Editing a minibinder against a Paenibacillus immunity protein

The surface covered by this binder consisted mainly of two exposed strand edges and their adjoining loops on immunity protein 50 of a polymorphic toxin system from Paenibacillus sp. CF384. All structures and effects on binding described here were computed rather than measured.

Target sequence: MWVDCLDRNIFIKSLYREVPHLKDIRINGLSIKDEGNRVTLGFDMPYYAEFPPQKWSGLGYRLIFVEVDLFGIKELAIKSSKNTYRGDILIEKDDNHILNVKIEGAVNATIQAECGLIQRVSAY

Starting binder, 64 residues: GTRVRVKRYRLRPGVTLTVTTIYDDDDNPSYDIKLTKSSSSSSSSSSRNFDLTLRADGDLEEDN

Here is the predicted structure of the unmutated complex.
């Protein structure tokens, strides 16, 4: 499961019976930071929490935004086009424990990183 | 004809980010962004703290 490849994943795993695959999702943005050593990927989950925490109750939330940080960037290639926000995100670890992130759709990206974590999970 | 702009950012010694912007007939950009690592240890005019963000609407933002 993509979420198991990332650190700080306990809270997001508590929101779902099984964390959904990131298919046909809205991609908010992709940032290259820290002299190229860090990539931040922002996206919406494909649907709202099945088991939301009580503090979200009654607030009208219908979406969940996630930020993933990737560190130790070994490879980065991105090809984008205008006016599209949707795609698939694939996250796997290879036999050398390198994190491989692939984005397919309106944005096509390949990123290899040494590790990654879930930086933010927000309802809105 | 096709308008293309290439910008190269020296992120750190031996690491370059190449941003290729391709403009269509309506001046709408698309981006090709690649990180290149060199075996050369040459270091000059290195970049500073800047971030590059590709937004959902297709805009590419630089933040220094």
């Amino acid at each position: 499961m993509w979420v198991d490849c990332l650190d700080r994943n306990i809270f997001i795993k508590s929101l779902y019976r099984e964390v959904p695959h990131l298919k046909d999702i809205r991609i908010n943005g992709l940032s290259i930071k820290d002299e190229g050593n860090r990539v931040t990927l922002g996206f919406d989950m494909p649907y709202y929490a099945e088991f939301p925490p009580q503090k979200w109750s009654g607030l009208g939330y219908r979406l969940i935004f996630v930020e993933v940080d990737l560190f130790g960037i070994k490879e980065l290639a991105i090809k984008s086009s205008k006016n599209t926000y949707r795609g698939d995100i694939l996250i796997e670890k290879d036999d050398n424990h390198i994190l491989n992130v692939k984005i397919e759709g309106a944005v096509n990206a390949t990123i290899q990183a040494e590790c990654g974590l879930i930086q933010r999970v927000s309802a809105y | 004809g096709t308008r293309v702009r290439v910008k190269r950012y020296r992120l750190r010694p031996g690491v370059t980010l190449t941003v290729t912007t391709i403009y269509d007939d309506d001046d709408n950009p698309s981006y090709d962004i690649k990180l290149t690592k060199s075996s050369s240890s040459s270091s000059s005019s290195s970049s500073r703290n800047f971030d590059l963000t590709l937004r959902a609407d297709g805009d590419l933002e630089e933040d220094n």

In the binder's third strand, Tyr31, Ile33 and Leu35 paired through their backbones with target Ser80, Ile78 and Leu76. In and just after its fourth strand, Leu52, Leu54 and Ala56 paired with target Ile32, Leu30 and Asn28. Below, residues belong to the binder unless marked as the target's.

The binder bearing p.Ser30Glu + p.Leu54Asn was predicted to engage the target far less tightly than the starting design. It could not be placed reliably. Leu54 had rested against target Ser80, and a polar amide may have suited that spot poorly, though the new charge at peripheral position 30 could also have mattered.

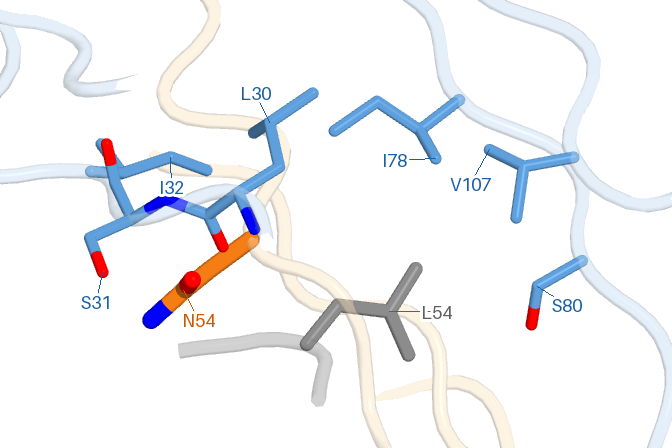
The p.Leu54Asn edit laid onto the earlier pose near target Leu30, Ile78 and Ser80, with the old side chain gray, the new orange and target residues blue. Dashes in these pictures mark polar contacts in a single prediction; only those that persist from model to model count as bonds in the text.

Scoring p.Tyr31Phe + p.Lys34Leu + p.Asp51Leu + p.Leu52Met suggested essentially unchanged binding. Phe31 and Met52 kept the backbone pairing, and the new leucines took over the packing against target Ala77 and Lys33. The tyrosine hydroxyl looked dispensable, but the starting design remained the running best.

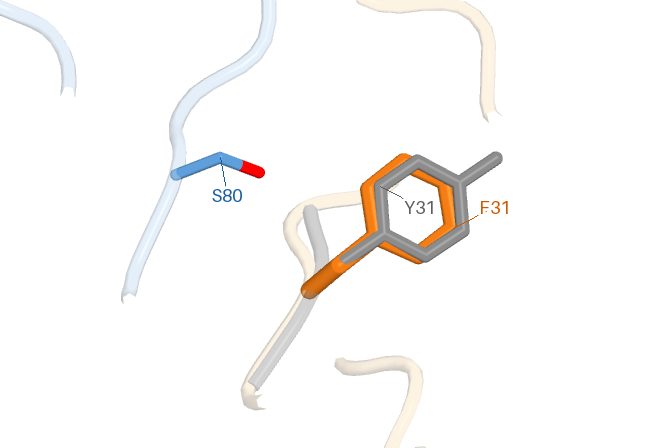
The p.Tyr31Phe edit beside target Ser80.

After p.Asp51Glu + p.Ala56Ser, the binder was expected to bind much as before. Glu51 still leaned on target Lys33, while Ser56 held target Asn28 but lost the packing against target Tyr85. Neither conservative edit was kept.

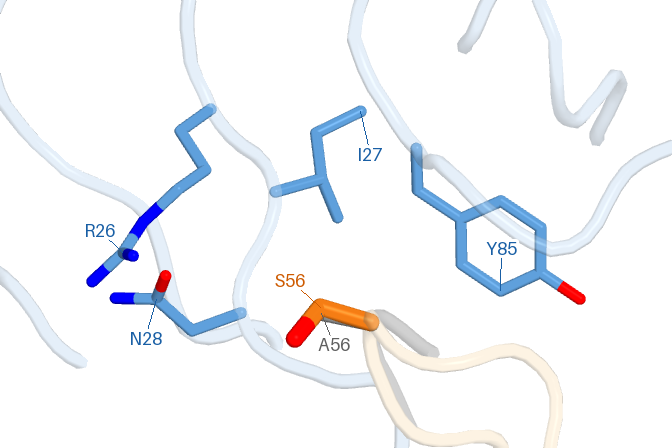
The p.Ala56Ser edit near target Asn28 and Tyr85.

When p.Tyr31Met + p.Leu35Phe was introduced, predicted binding declined sharply. No dependable complex emerged. Both positions had paired with the same target strand, so losing one ring or crowding another against target Leu76 may have disturbed that edge.

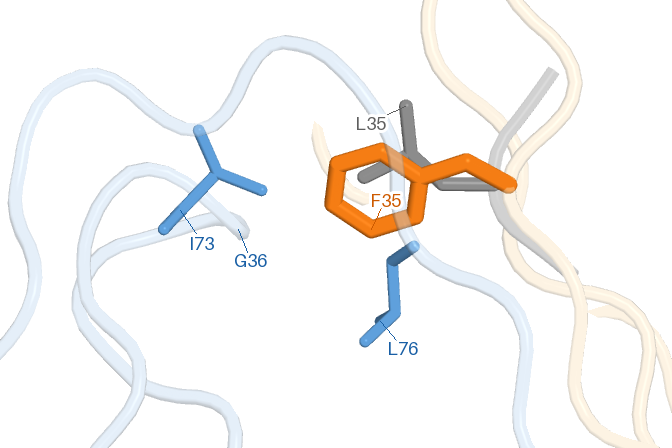
The p.Leu35Phe edit near target Gly36, Ile73 and Leu76.

The binder bearing p.Leu11Met + p.Leu17Lys + p.Leu35Arg + p.Leu54Ile was modelled as binding far less tightly than the running best. Its placement was uncertain. Leu17 and Leu35 had covered target Ile32 and Leu76, and putting charges against those hydrocarbon side chains was a plausible cost.

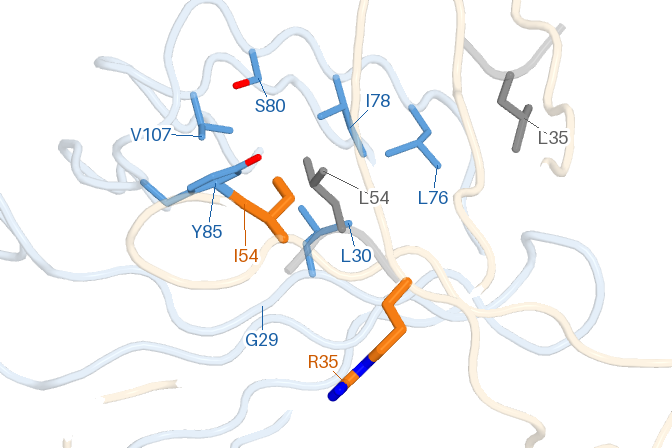
The p.Leu54Ile and p.Leu35Arg edits with target Leu30, Leu76 and Ile78.

Scoring p.Leu11Ala + p.Ala56Ile suggested poorer binding. Ala11 only grazed target Glu35, where leucine had packed. Ile56 reached target Arg26, but Arg12 lost its hydrogen bond to the target Glu35 backbone and Leu54 left target Ser80. New contacts elsewhere apparently did not compensate.

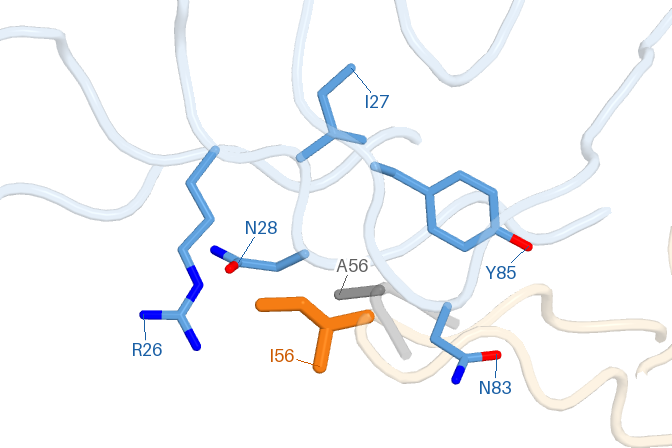
The p.Ala56Ile edit near target Arg26 and Asn28.

After p.Arg12Phe + p.Lys34Met, the binder was expected to bind more loosely. In the first strand, Arg12 had hydrogen-bonded to target Asn37 and the target Glu35 backbone; phenylalanine, with no side-chain donor, merely lay against that glutamate. Met34 also gave up the packing against target Ala77.

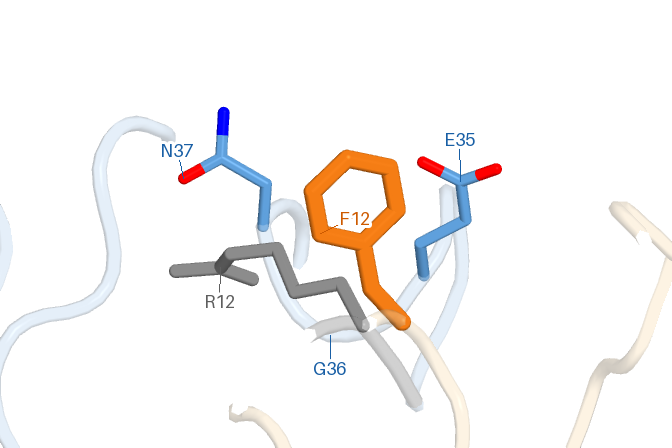
The p.Arg12Phe edit beside target Glu35, Gly36 and Asn37.

When p.Tyr31Leu + p.Asp32Glu + p.Lys34Phe + p.Leu52Lys entered the running best, computed binding fell steeply. There was no trustworthy pose to inspect. Both pairing strands had been altered, and a lysine opposite hydrophobic target Ile32 was one suspect among several.

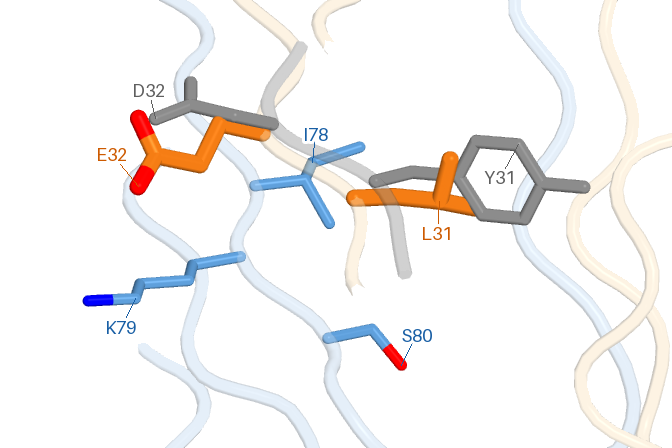
The p.Tyr31Leu and p.Asp32Glu edits along target Ile78, Lys79 and Ser80.

The binder bearing p.Leu35Met + p.Glu62Ile was predicted to engage the target more tightly, and became the running best. Leu35 had packed only against target Leu76. The longer, flexible methionine kept that contact and the backbone bond while also reaching target Gly36 and Ile73, although a few contacts elsewhere lapsed. Position 62 had no persistent target contact in either form, making Met35 the more visible explanation, but the edits were not separated here.

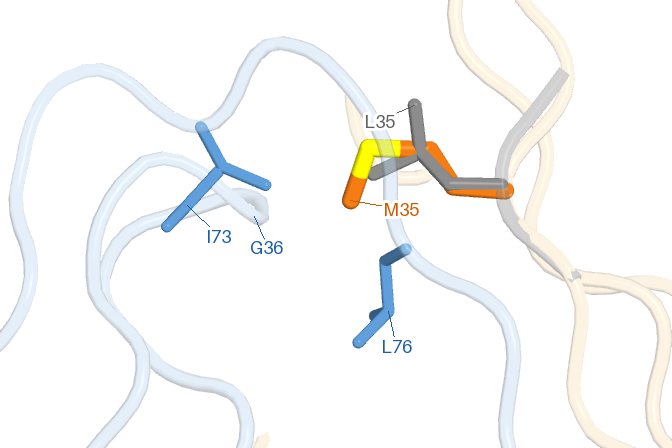
The p.Leu35Met edit among target Gly36, Ile73 and Leu76.

Scoring p.Met35Leu + p.Ser44Gly + p.Leu52Ala + p.Arg55Asp suggested little change in binding, and the running best stood. Leu35 withdrew from target Gly36 and Ile73, perhaps offset by a new backbone bond between Ala56 and target Tyr85. Despite its size, Ala52 still paired with and packed against target Ile32.

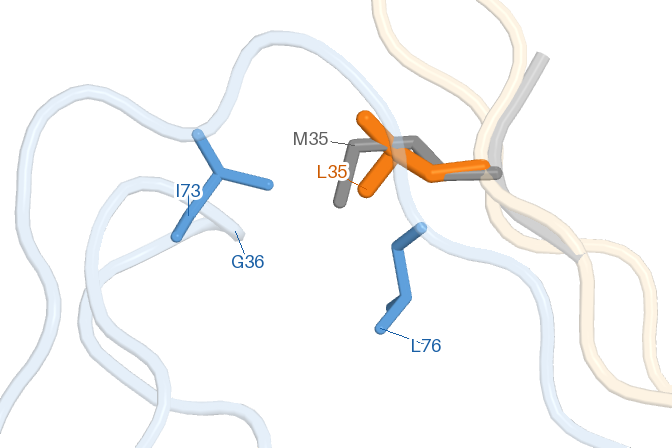
The p.Met35Leu edit near target Gly36, Ile73 and Leu76.

After p.Val19Ile + p.Thr20Ile + p.Met35Leu + p.Ser44Gly, the binder was predicted to bind more loosely. Leu35 again touched only target Leu76, this time with no gain elsewhere. The other positions made no lasting target contact, so any part they played was not visible at the interface.

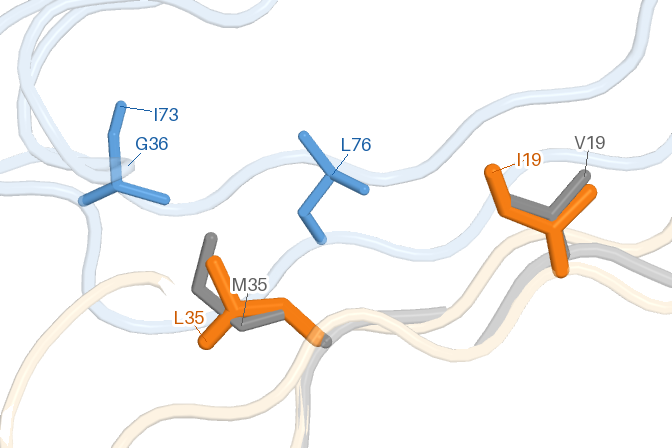
The p.Met35Leu and p.Val19Ile edits with target Gly36, Ile73 and Leu76.

When p.Tyr31His + p.Asp51Gln + p.Leu52Arg + p.Asp57Glu was introduced, modelled binding declined greatly. The binder found no convincing position. The two aspartates had been marginal contacts, so suspicion fell on the more polar ring at 31 and, once more, a positive charge facing target Ile32.

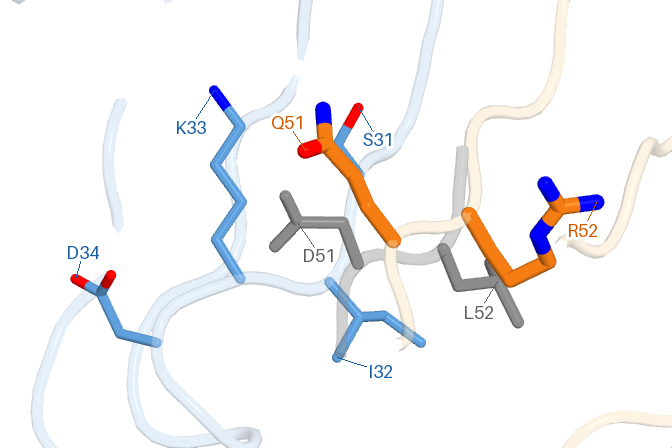
The p.Leu52Arg and p.Asp51Gln edits beside target Ile32 and Lys33.

The binder bearing p.Met35Leu + p.Arg48Lys was predicted to bind about as tightly as the running best, and was not kept. Methionine's extra packing disappeared and Lys48 only brushed target Glu35. However, Asp32 gained a salt bridge to target Lys79, and contacts with target Ser80 and Lys82 returned. Any advantage of Met35 thus seemed to depend on context.

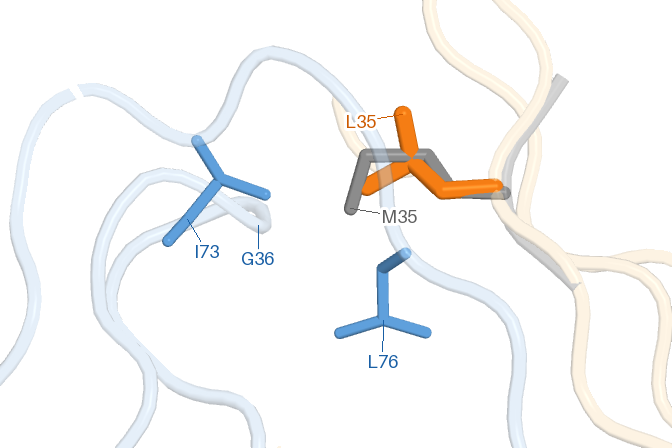
The p.Met35Leu edit beside target Gly36, Ile73 and Leu76.

Scoring p.Leu17His + p.Leu52Tyr + p.Thr53Val + p.Ala56Glu suggested much poorer binding. The complex was too uncertain to read. These edits replaced two leucines covering target Ile32, removed the threonine hydroxyl beside target Ser31 and put a charge by target Asn28, any of which might have hurt.

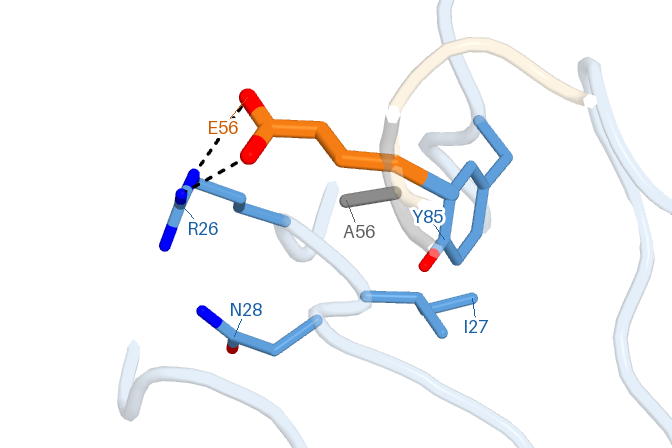
The p.Ala56Glu edit near target Arg26, Asn28 and Tyr85.

After p.Asp32Ala + p.Gly58Ala, looser binding was predicted. Ala32 largely lost aspartate's contact with target Lys79, removing a complementary charge. Position 58 only skimmed the loop around target Lys82, where replacing glycine may have restricted the binder's backbone.

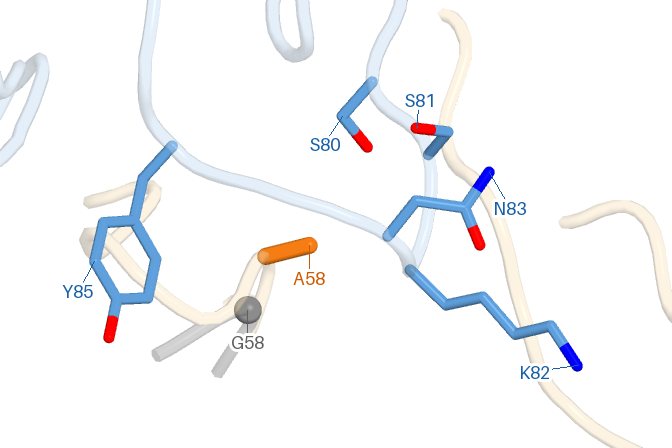
The p.Gly58Ala edit near target Lys82, Asn83 and Tyr85.

When p.Arg12Thr + p.Asp32Leu + p.Lys34Tyr + p.Ala56Met went into the running best, predicted binding declined. Leu32 and Tyr34 preserved the earlier packing, and Met56 added target Arg26 and Tyr85. Thr12, however, lost both of arginine's hydrogen bonds, which may have outweighed that extra coverage.

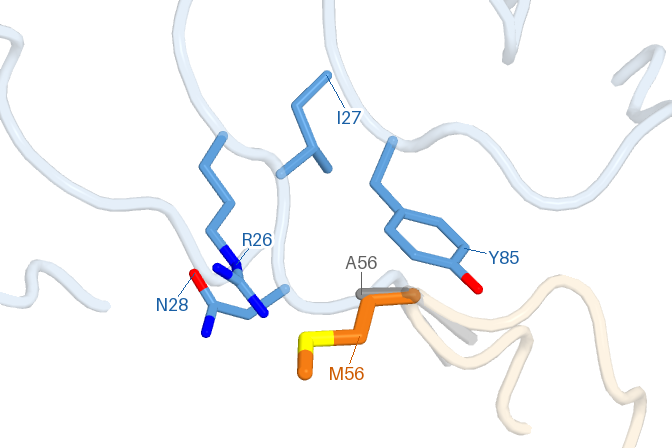
The p.Ala56Met edit among target Arg26, Asn28 and Tyr85.

The binder bearing p.Leu11Val + p.Leu54Phe was computed to engage the target far less tightly. Val11 still touched target Glu35, and Phe54 kept its backbone bond while extending its packing from target Tyr85 to target Ser80 and Val107. The contacts did not explain the loss.

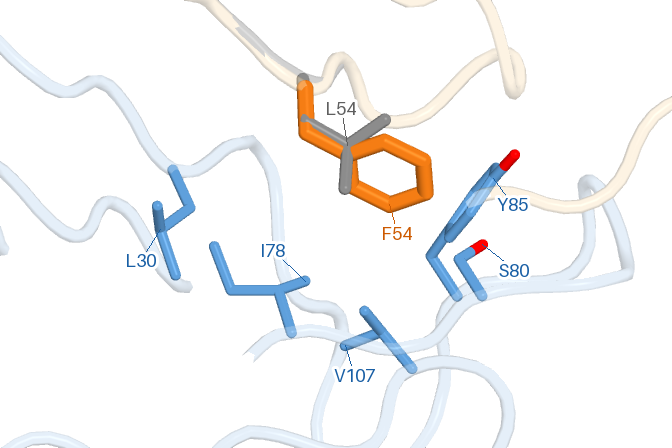
The p.Leu54Phe edit among target Leu30, Ser80, Tyr85 and Val107.

Scoring p.Val6Thr + p.Ala56Ser suggested roughly unchanged binding, and neither edit was carried forward. Position 6 made no stable target contact. Ser56 retained target Asn28, adding packing against target Tyr85 and a hydrogen bond with target Thr84 without evident benefit.

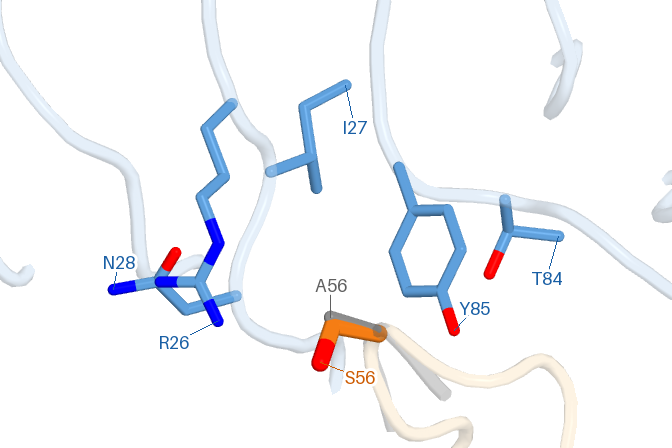
The p.Ala56Ser edit near target Asn28, Thr84 and Tyr85.

After p.Asn49Gly + p.Asp51Thr + p.Leu52Ala + p.Arg55Asn, the binder was expected to bind tighter, and became the running best. Ala52 preserved leucine's pairing and packing with target Ile32, positions 51 and 55 remained glancing contacts, and loop position 49 stayed off the interface. Less bulk and charge may have helped the fourth strand settle, but the contacts revealed no cause and singled out no edit.

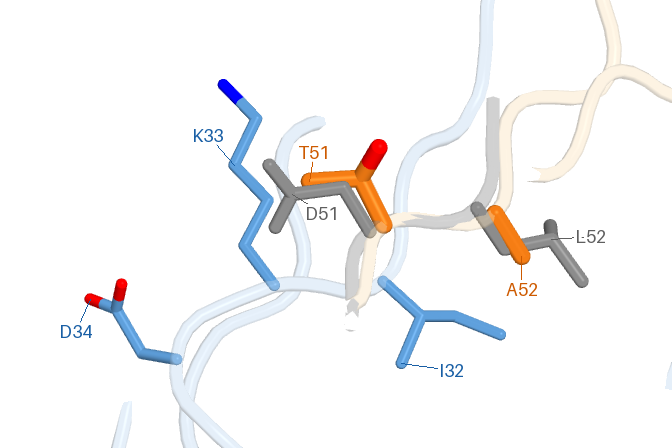
The p.Leu52Ala and p.Asp51Thr edits along target Ile32, Lys33 and Asp34.

That design was the best overall, with a confidently modelled interface and far better predicted binding than the start. It carried p.Leu35Met + p.Asn49Gly + p.Asp51Thr + p.Leu52Ala + p.Arg55Asn + p.Glu62Ile.

Final binder: GTRVRVKRYRLRPGVTLTVTTIYDDDDNPSYDIKMTKSSSSSSSSSSRGFTATLNADGDLEIDN

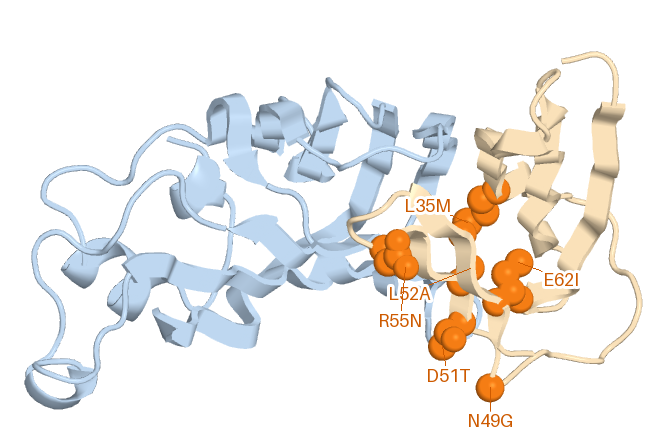
The final complex, with the target pale blue, the binder pale orange and side chains differing from the start as orange spheres.

The predictions favored a binder that paired with both target edges, through positions 31, 33 and 35 on one and 52, 54 and 56 on the other, with Gly58 adding a backbone bond to target Asn83. They favored tyrosine or phenylalanine at 31, methionine or leucine at 35, alanine or another nonpolar, nonaromatic residue at 52, leucine at 54, and small alanine or serine at 56. Around this core, the best design kept Arg12 donating hydrogen bonds to target Glu35 and Asn37, Leu11 against target Glu35, Leu17 over target Ile32 and Asp32 beside target Lys79.

Because edits came in groups, the things to avoid remained inferences: positive charge at 17, 35 or 52, aromatic bulk at 35, 52 or 54, large residues at 56, and replacing Arg12. Extra contacts alone did not ensure better predicted binding.